User: What chemical problem does this site on a Streptomyces phosphotransferase pose?

Advisor: It mixes nonpolar side chains with charged groups and exposed loop backbone. A binder has to cover the greasy parts while compensating any polar groups it takes away from water.

User: The target is MTPDDDKEITALAGTLMRAYGLEPAEVTQIHGGTSTDNYRVTTHDGGVPWFAKVYRDVAQLPRERAAVELAEYARHGAVPVPAVRRTVDGDLVEAGGRLSMSLWEYIPDVHTAEGPMTNDRWRPGG

The starting minibinder, of 66 residues, is SLDVLIVRNKDGTLSFFVYADDDEDEDDASSIIADYRLAKAQEDKLIKVLKERGIPDSQIRVVDDD

Predicted structure:
Amino acid sequence: MTPDDDKEITALAGTLMRAYGLEPAEVTQIHGGTSTDNYRVTTHDGGVPWFAKVYRDVAQLPRERAAVELAEYARHGAVPVPAVRRTVDGDLVEAGGRLSMSLWEYIPDVHTAEGPMTNDRWRPGG
Amino acid sequence: SLDVLIVRNKDGTLSFFVYADDDEDEDDASSIIADYRLAKAQEDKLIKVLKERGIPDSQIRVVDDD
């Protein structure tokens, strides 16, 4: 664990409290993708864990927001993708604070942070 | 614009990825909705929903994990 990871985890905890109204208990980084930092988050109330995606490049936020909107559209069309938790203000993506992020239901039986996303044979050739 | 990759896994599930077409790096996987595995029978429904959302056929790829 590096000092930069500690700073991001501290900022993530603060953002979860401020923007999502959550009380994080344990935050564990999940390996995967290189354009986001991904975390599993548990809360003190013992509820279902959350999957936090922290966006490294704010210039890509419009595309990231579009991807989150596509997921929610698919979920409302009865495709069983993880639900996105909205911020306390009702937004799908938190932006404008210390971190830009989205927060997702963590599905332990099908969690694949190391699975298809890290497998080079799934790259479409570019 | 968004590109979608659907992978048919050997275990009978689908993996669902979203990425940007101007960024050729597969690490766009960070834009992914789908670390999430779906039953393979959901493939046609997923594609229908994507098209209703405005993703054209040319931006949806389906591949087998073989």

Advisor: All the structures and binding effects here are computed, and none is measured. Each candidate is compared with the best design so far, called the reference.

User: What about glutamate in place of the binder's Arg37, with arginine in place of Asp64?

Advisor: Both sit in strands, with unknown contacts because the starting design cannot be placed reliably on the target. Predicted binding is weaker. The candidate cannot be placed either, so contacts offer no explanation.

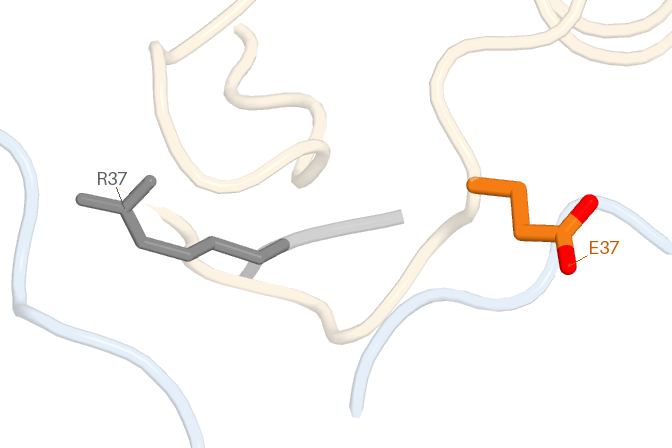
Glutamate (orange) in place of Arg37 (gray), with the old binder laid onto the new pose and no target residue (blue in other close-ups) near enough to draw. Throughout, dashed lines are the polar contacts of just the one model drawn; some don't hold up in repeat predictions, and the text doesn't count them.

User: Histidine in place of Asp27 and tyrosine in place of Arg53?

Advisor: These loop and helix residues also lack assignable contacts. The pair is predicted to boost binding and becomes the reference. Tyr53 lies against target Leu70 and Tyr73, while His27 finds no lasting partner. The aromatic ring may anchor the binder, though neither swap is tested alone.

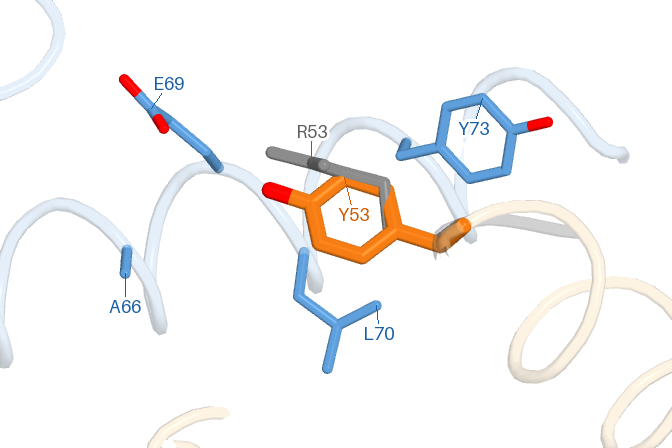
Tyrosine in place of Arg53, near target Leu70 and Tyr73.

User: Methionine in place of Phe16, lysine in place of Ile32 and arginine in place of Tyr53?

Advisor: Phe16 touches target Val81, Ile32 has no regular partner, and Tyr53 covers target Leu70 and Tyr73. The swaps are predicted to diminish binding. Placement becomes uncertain again, plausibly because aromatic packing is lost.

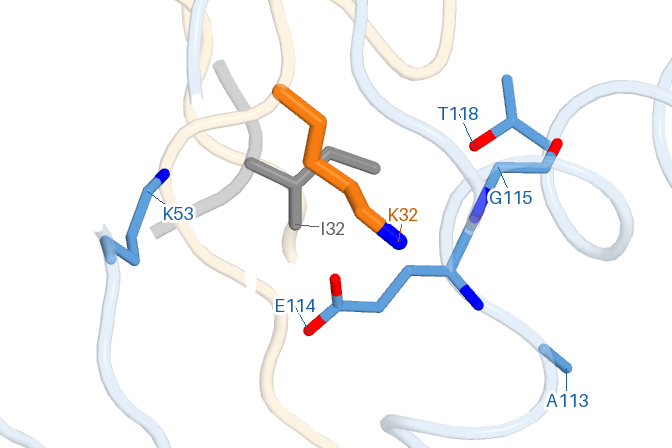
Lysine in place of Ile32, laid onto the earlier pose near target Lys53 and Glu114.

User: Asparagine in place of Asp66?

Advisor: This terminal residue has no lasting contact. Predicted binding is about the same. Asn66 stays free, and a shifted pose adds contacts with target Met117 and Trp122 without evident benefit.

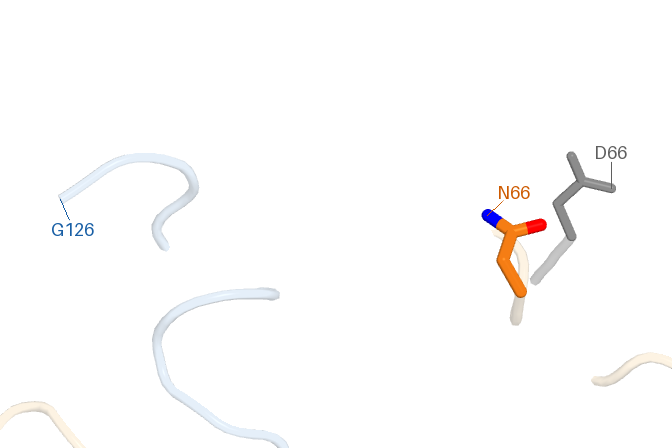
Asparagine in place of Asp66, near target Gly126.

User: Asparagine in place of Phe17?

Advisor: Phe17, in the second strand, rests on target Met117. Predicted binding holds level. Asparagine loses the contact, suggesting that the ring contributes little.

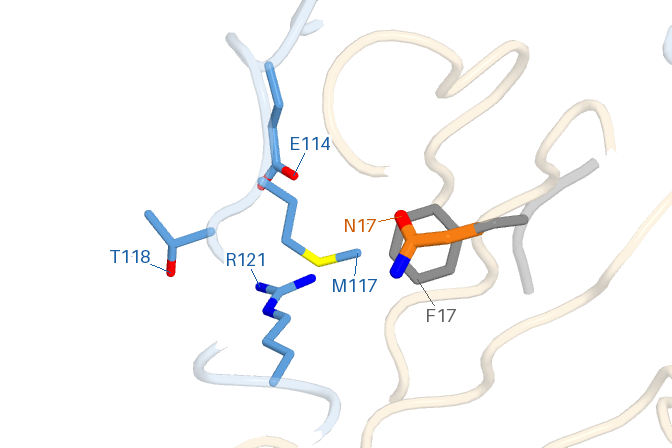
Asparagine in place of Phe17, near target Met117 and Arg121.

User: Phenylalanine in place of Leu2 and valine in place of Ala29?

Advisor: Leu2, in the first strand, meets target Ala66, Ala67 and Leu70; loop residue Ala29 is unengaged. Predicted binding is weaker. Phe2 keeps the same partners, Val29 grazes the target, and the pose moves. Added bulk at either position may disturb the fit.

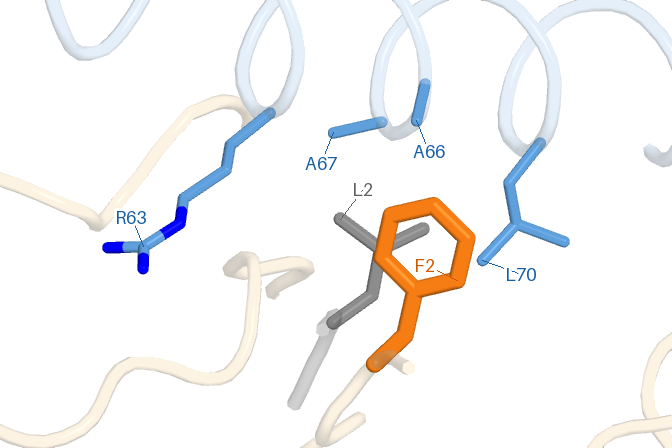
Phenylalanine in place of Leu2, near target Ala66, Ala67 and Leu70.

User: Isoleucine in place of Val18 and serine in place of His27?

Advisor: Val18, in the second strand, contacts target Ala67 and Leu70, while His27 is free. Predicted binding hardly changes. Neither position changes partners, so one extra carbon seems tolerable against this target helix.

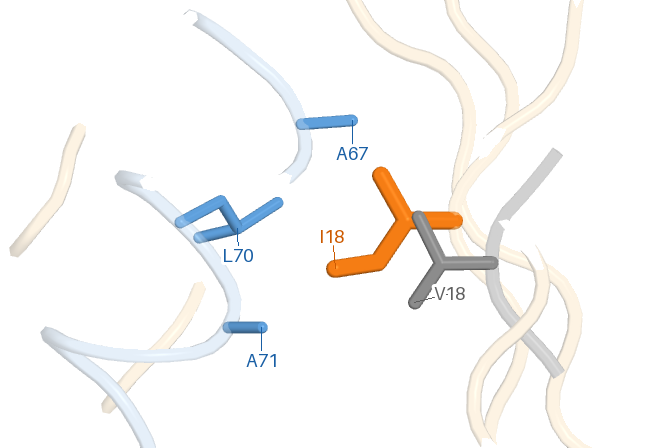
Isoleucine in place of Val18, near target Ala67, Leu70 and Ala71.

User: Glycine in place of Asp35?

Advisor: Asp35, in the third strand, presses on target Met117. Predicted binding is much stronger, and this candidate becomes the reference. Gly35 only brushes target Val110, but the binder resettles, bringing Ile33 against target Arg63 and Arg61 against target Trp122. Removing a carboxylate that is costly to bury probably lets the strand fit more closely.

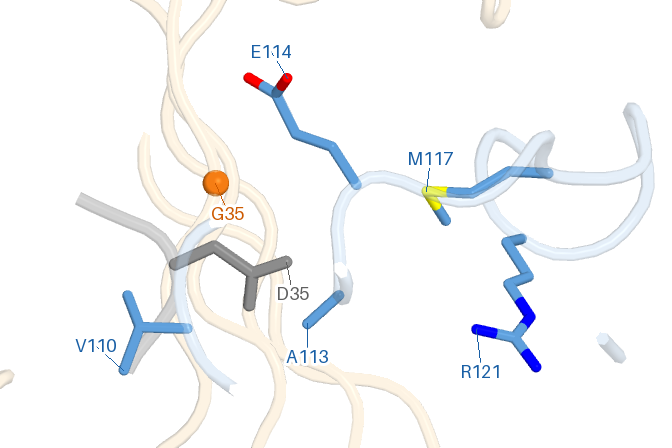
Glycine in place of Asp35, near target Val110, Glu114 and Met117.

User: Valine in place of Tyr19 and glutamate in place of Leu38?

Advisor: Both are strand residues: Tyr19 touches target Trp122, and Leu38 covers target Val79 and Pro80. The pair is predicted to diminish binding sharply. Both lose those partners, the pose shifts, and Ile33 loses its backbone hydrogen bond to target Lys53. Charge probably suits the nonpolar loop poorly, though losing the ring may also matter.

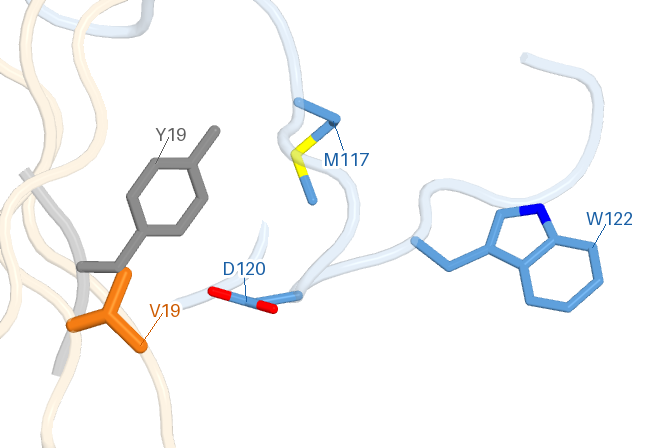
Valine in place of Tyr19, near target Met117 and Trp122.

User: Tryptophan in place of Val18 and valine in place of Arg37?

Advisor: Val18 sits on target Leu70, and Arg37 skims target Val110. Predicted binding is far weaker. Trp18 touches target Leu70 and Ala67, hydrogen bonding to the latter's backbone, and Val37 grazes target His111, but Arg61 leaves target Trp122. The indole may be too bulky, or arginine may matter more than its light contact suggests.

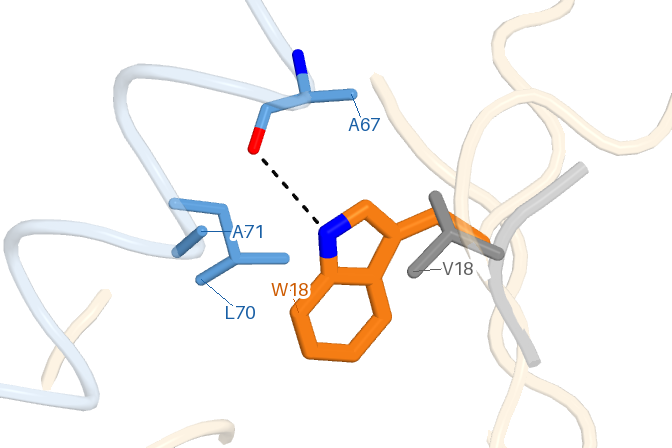
Tryptophan in place of Val18, near target Ala67, Leu70 and Ala71.

User: Leucine in place of Ile33 and arginine in place of Lys45?

Advisor: Ile33 touches target Arg63 and Ala67 and bonds to Lys53. Lys45, in the helix, lies on target Ala78 and Val79, hydrogen bonding to the Ala78 backbone. Predicted binding is stronger, and both swaps are kept. Leu33 adds target Glu64, while Arg45 keeps the packing but loses the hydrogen bond. Leucine's branching may fit the target helix better.

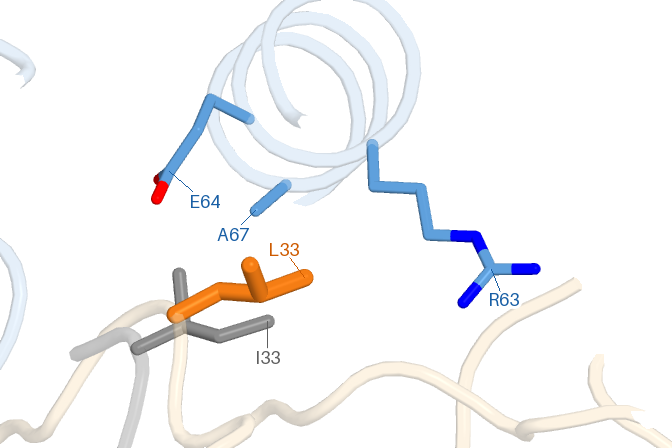
Leucine in place of Ile33, near target Arg63, Glu64 and Ala67.

User: Glutamate in place of Leu2 and aspartate in place of Ser30?

Advisor: Leu2 touches target Ala66 and Leu70; loop residue Ser30 is unengaged. Predicted binding stays similar. Both acids merely skim the target in a shifted pose, so Leu2's packing appears dispensable.

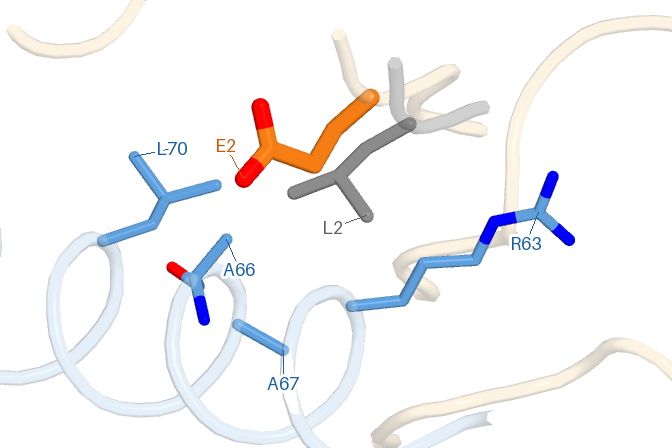
Glutamate in place of Leu2, near target Arg63, Ala66 and Leu70.

User: Tryptophan in place of both Ser30 and Arg61?

Advisor: Ser30 is free, and Arg61, in the fourth strand, now just reaches target Arg123. Predicted binding is essentially unchanged. Both rings meet target Pro124, and Trp30 forms a backbone hydrogen bond with target Met117. The contacts do not explain the lack of gain.

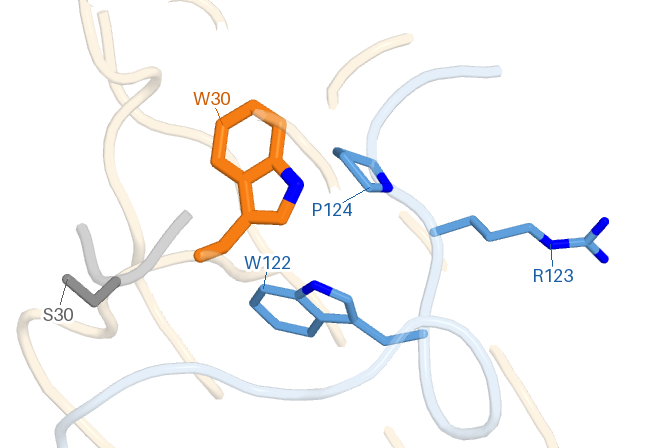
Tryptophan in place of Ser30, near target Trp122, Arg123 and Pro124.

User: Phenylalanine in place of Tyr19?

Advisor: Tyr19 has no persistent contact in this reference. The swap leaves predicted binding about level. Phe19 reaches target Met117 and Trp122, where extra packing seems to add little.

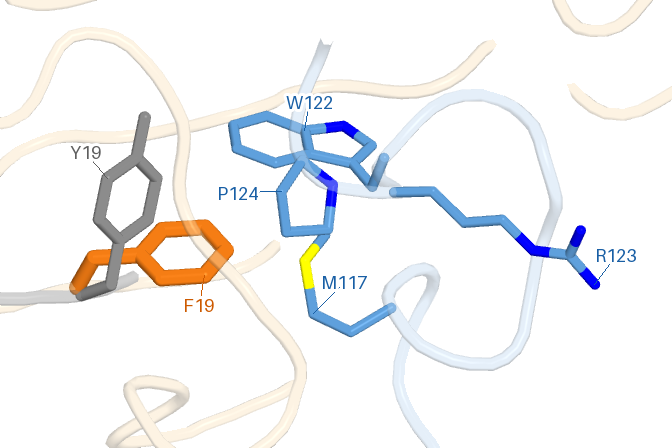
Phenylalanine in place of Tyr19, near target Met117 and Trp122.

User: Lysine in place of Arg45?

Advisor: Arg45 rests on target Ala78 and Val79. Predicted binding is comparable, so arginine stays. Lysine restores the hydrogen bond, and its neutral effect suggests that Leu33 supplies the earlier gain.

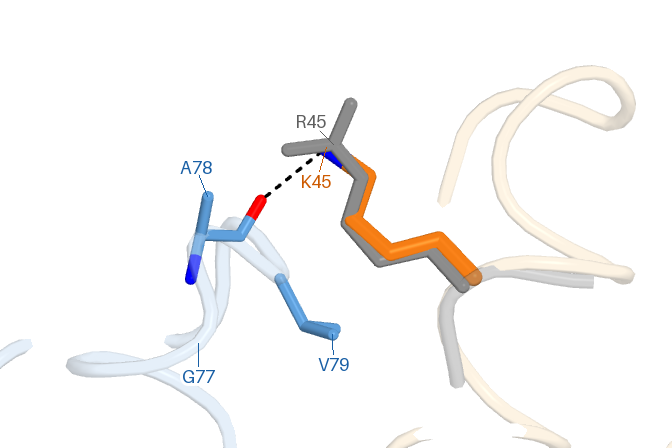
Lysine in place of Arg45, near target Gly77, Ala78 and Val79.

User: Asparagine in place of Phe17, phenylalanine in place of Tyr36 and methionine in place of Gln42?

Advisor: Phe17 touches target Pro116 and Met117, third-strand Tyr36 meets target Val81 and Pro82, and helical Gln42 meets target Pro80. Together the swaps are predicted to boost binding, giving a new reference. Phe36 adds target Ala71, Trp104 and Val110, Met42 keeps its predecessor's partner, and Asn17 grazes target Thr112, whose backbone now pairs with Gly35. Losing the hydroxyl may let the ring settle deeper, but no swap can take sole credit.

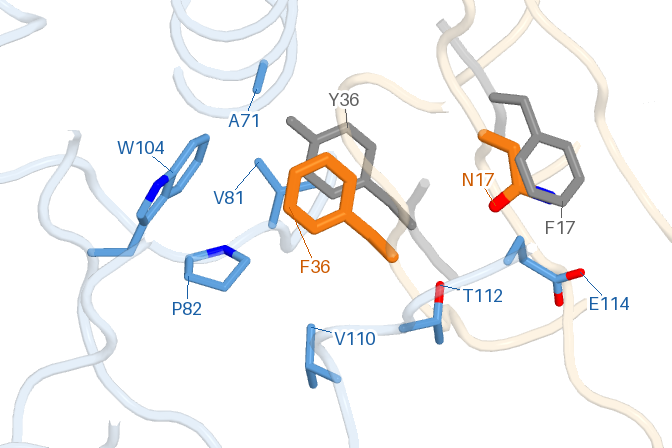
Phenylalanine in place of Tyr36 and asparagine in place of Phe17, near target Val81, Trp104, Val110 and Thr112.

User: And asparagine in place of Asp66 on this reference?

Advisor: Asp66 still lacks a partner, and predicted binding again barely moves. Asn66 remains free, and a new salt bridge from binder Glu26 to target Arg63 brings no clear advantage.

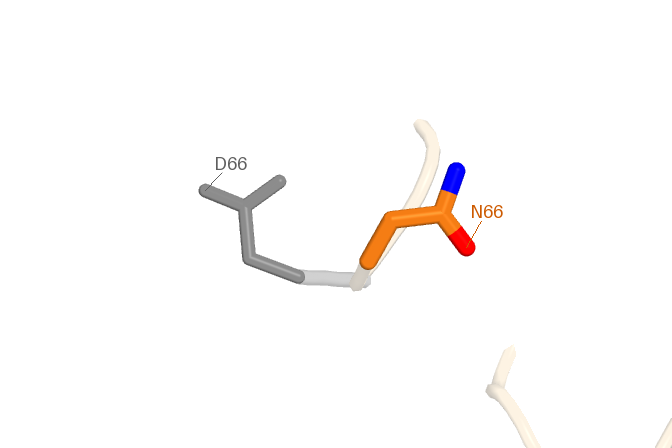
Asparagine in place of Asp66, with no target residue near enough to draw.

User: Which design is best overall?

Advisor: Predicted binding is far stronger than at the start for this sequence: SLDVLIVRNKDGTLSFNVYADDDEDEHDASSILAGFRLAKAMEDRLIKVLKEYGIPDSQIRVVDDD

It carries Asn17, His27, Leu33, Gly35, Phe36, Met42, Arg45 and Tyr53, and its interface is modelled with confidence.

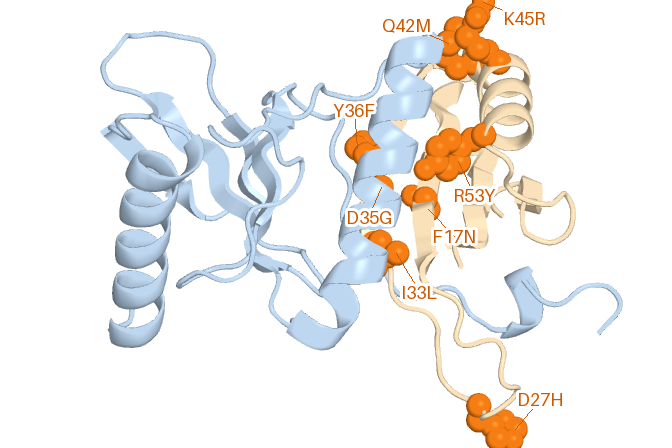
The final complex, with the target pale blue, the binder pale orange and side chains that differ from the start as orange spheres.

User: What does this target want from a binder?

Advisor: The predictions favor a closely fitting third strand: leucine at 33 against the target helix, glycine at 35, and phenylalanine at 36 among nonpolar residues, with backbone hydrogen bonds to target Lys53, Val110 and Thr112. They also favor covering target Leu70 and Tyr73 with Tyr53, keeping a modest aliphatic side chain at 18, and meeting the target's Ala78 to Pro80 loop with Leu38, Met42 and either arginine or lysine at 45.

They argue against aspartate at 35. Less certainly, because the swaps come in groups, they disfavor charge at 38 or 53, large rings at 2 or 18, and replacing Arg37. Extra contacts around target Met117 and Trp122 do not by themselves strengthen predicted binding.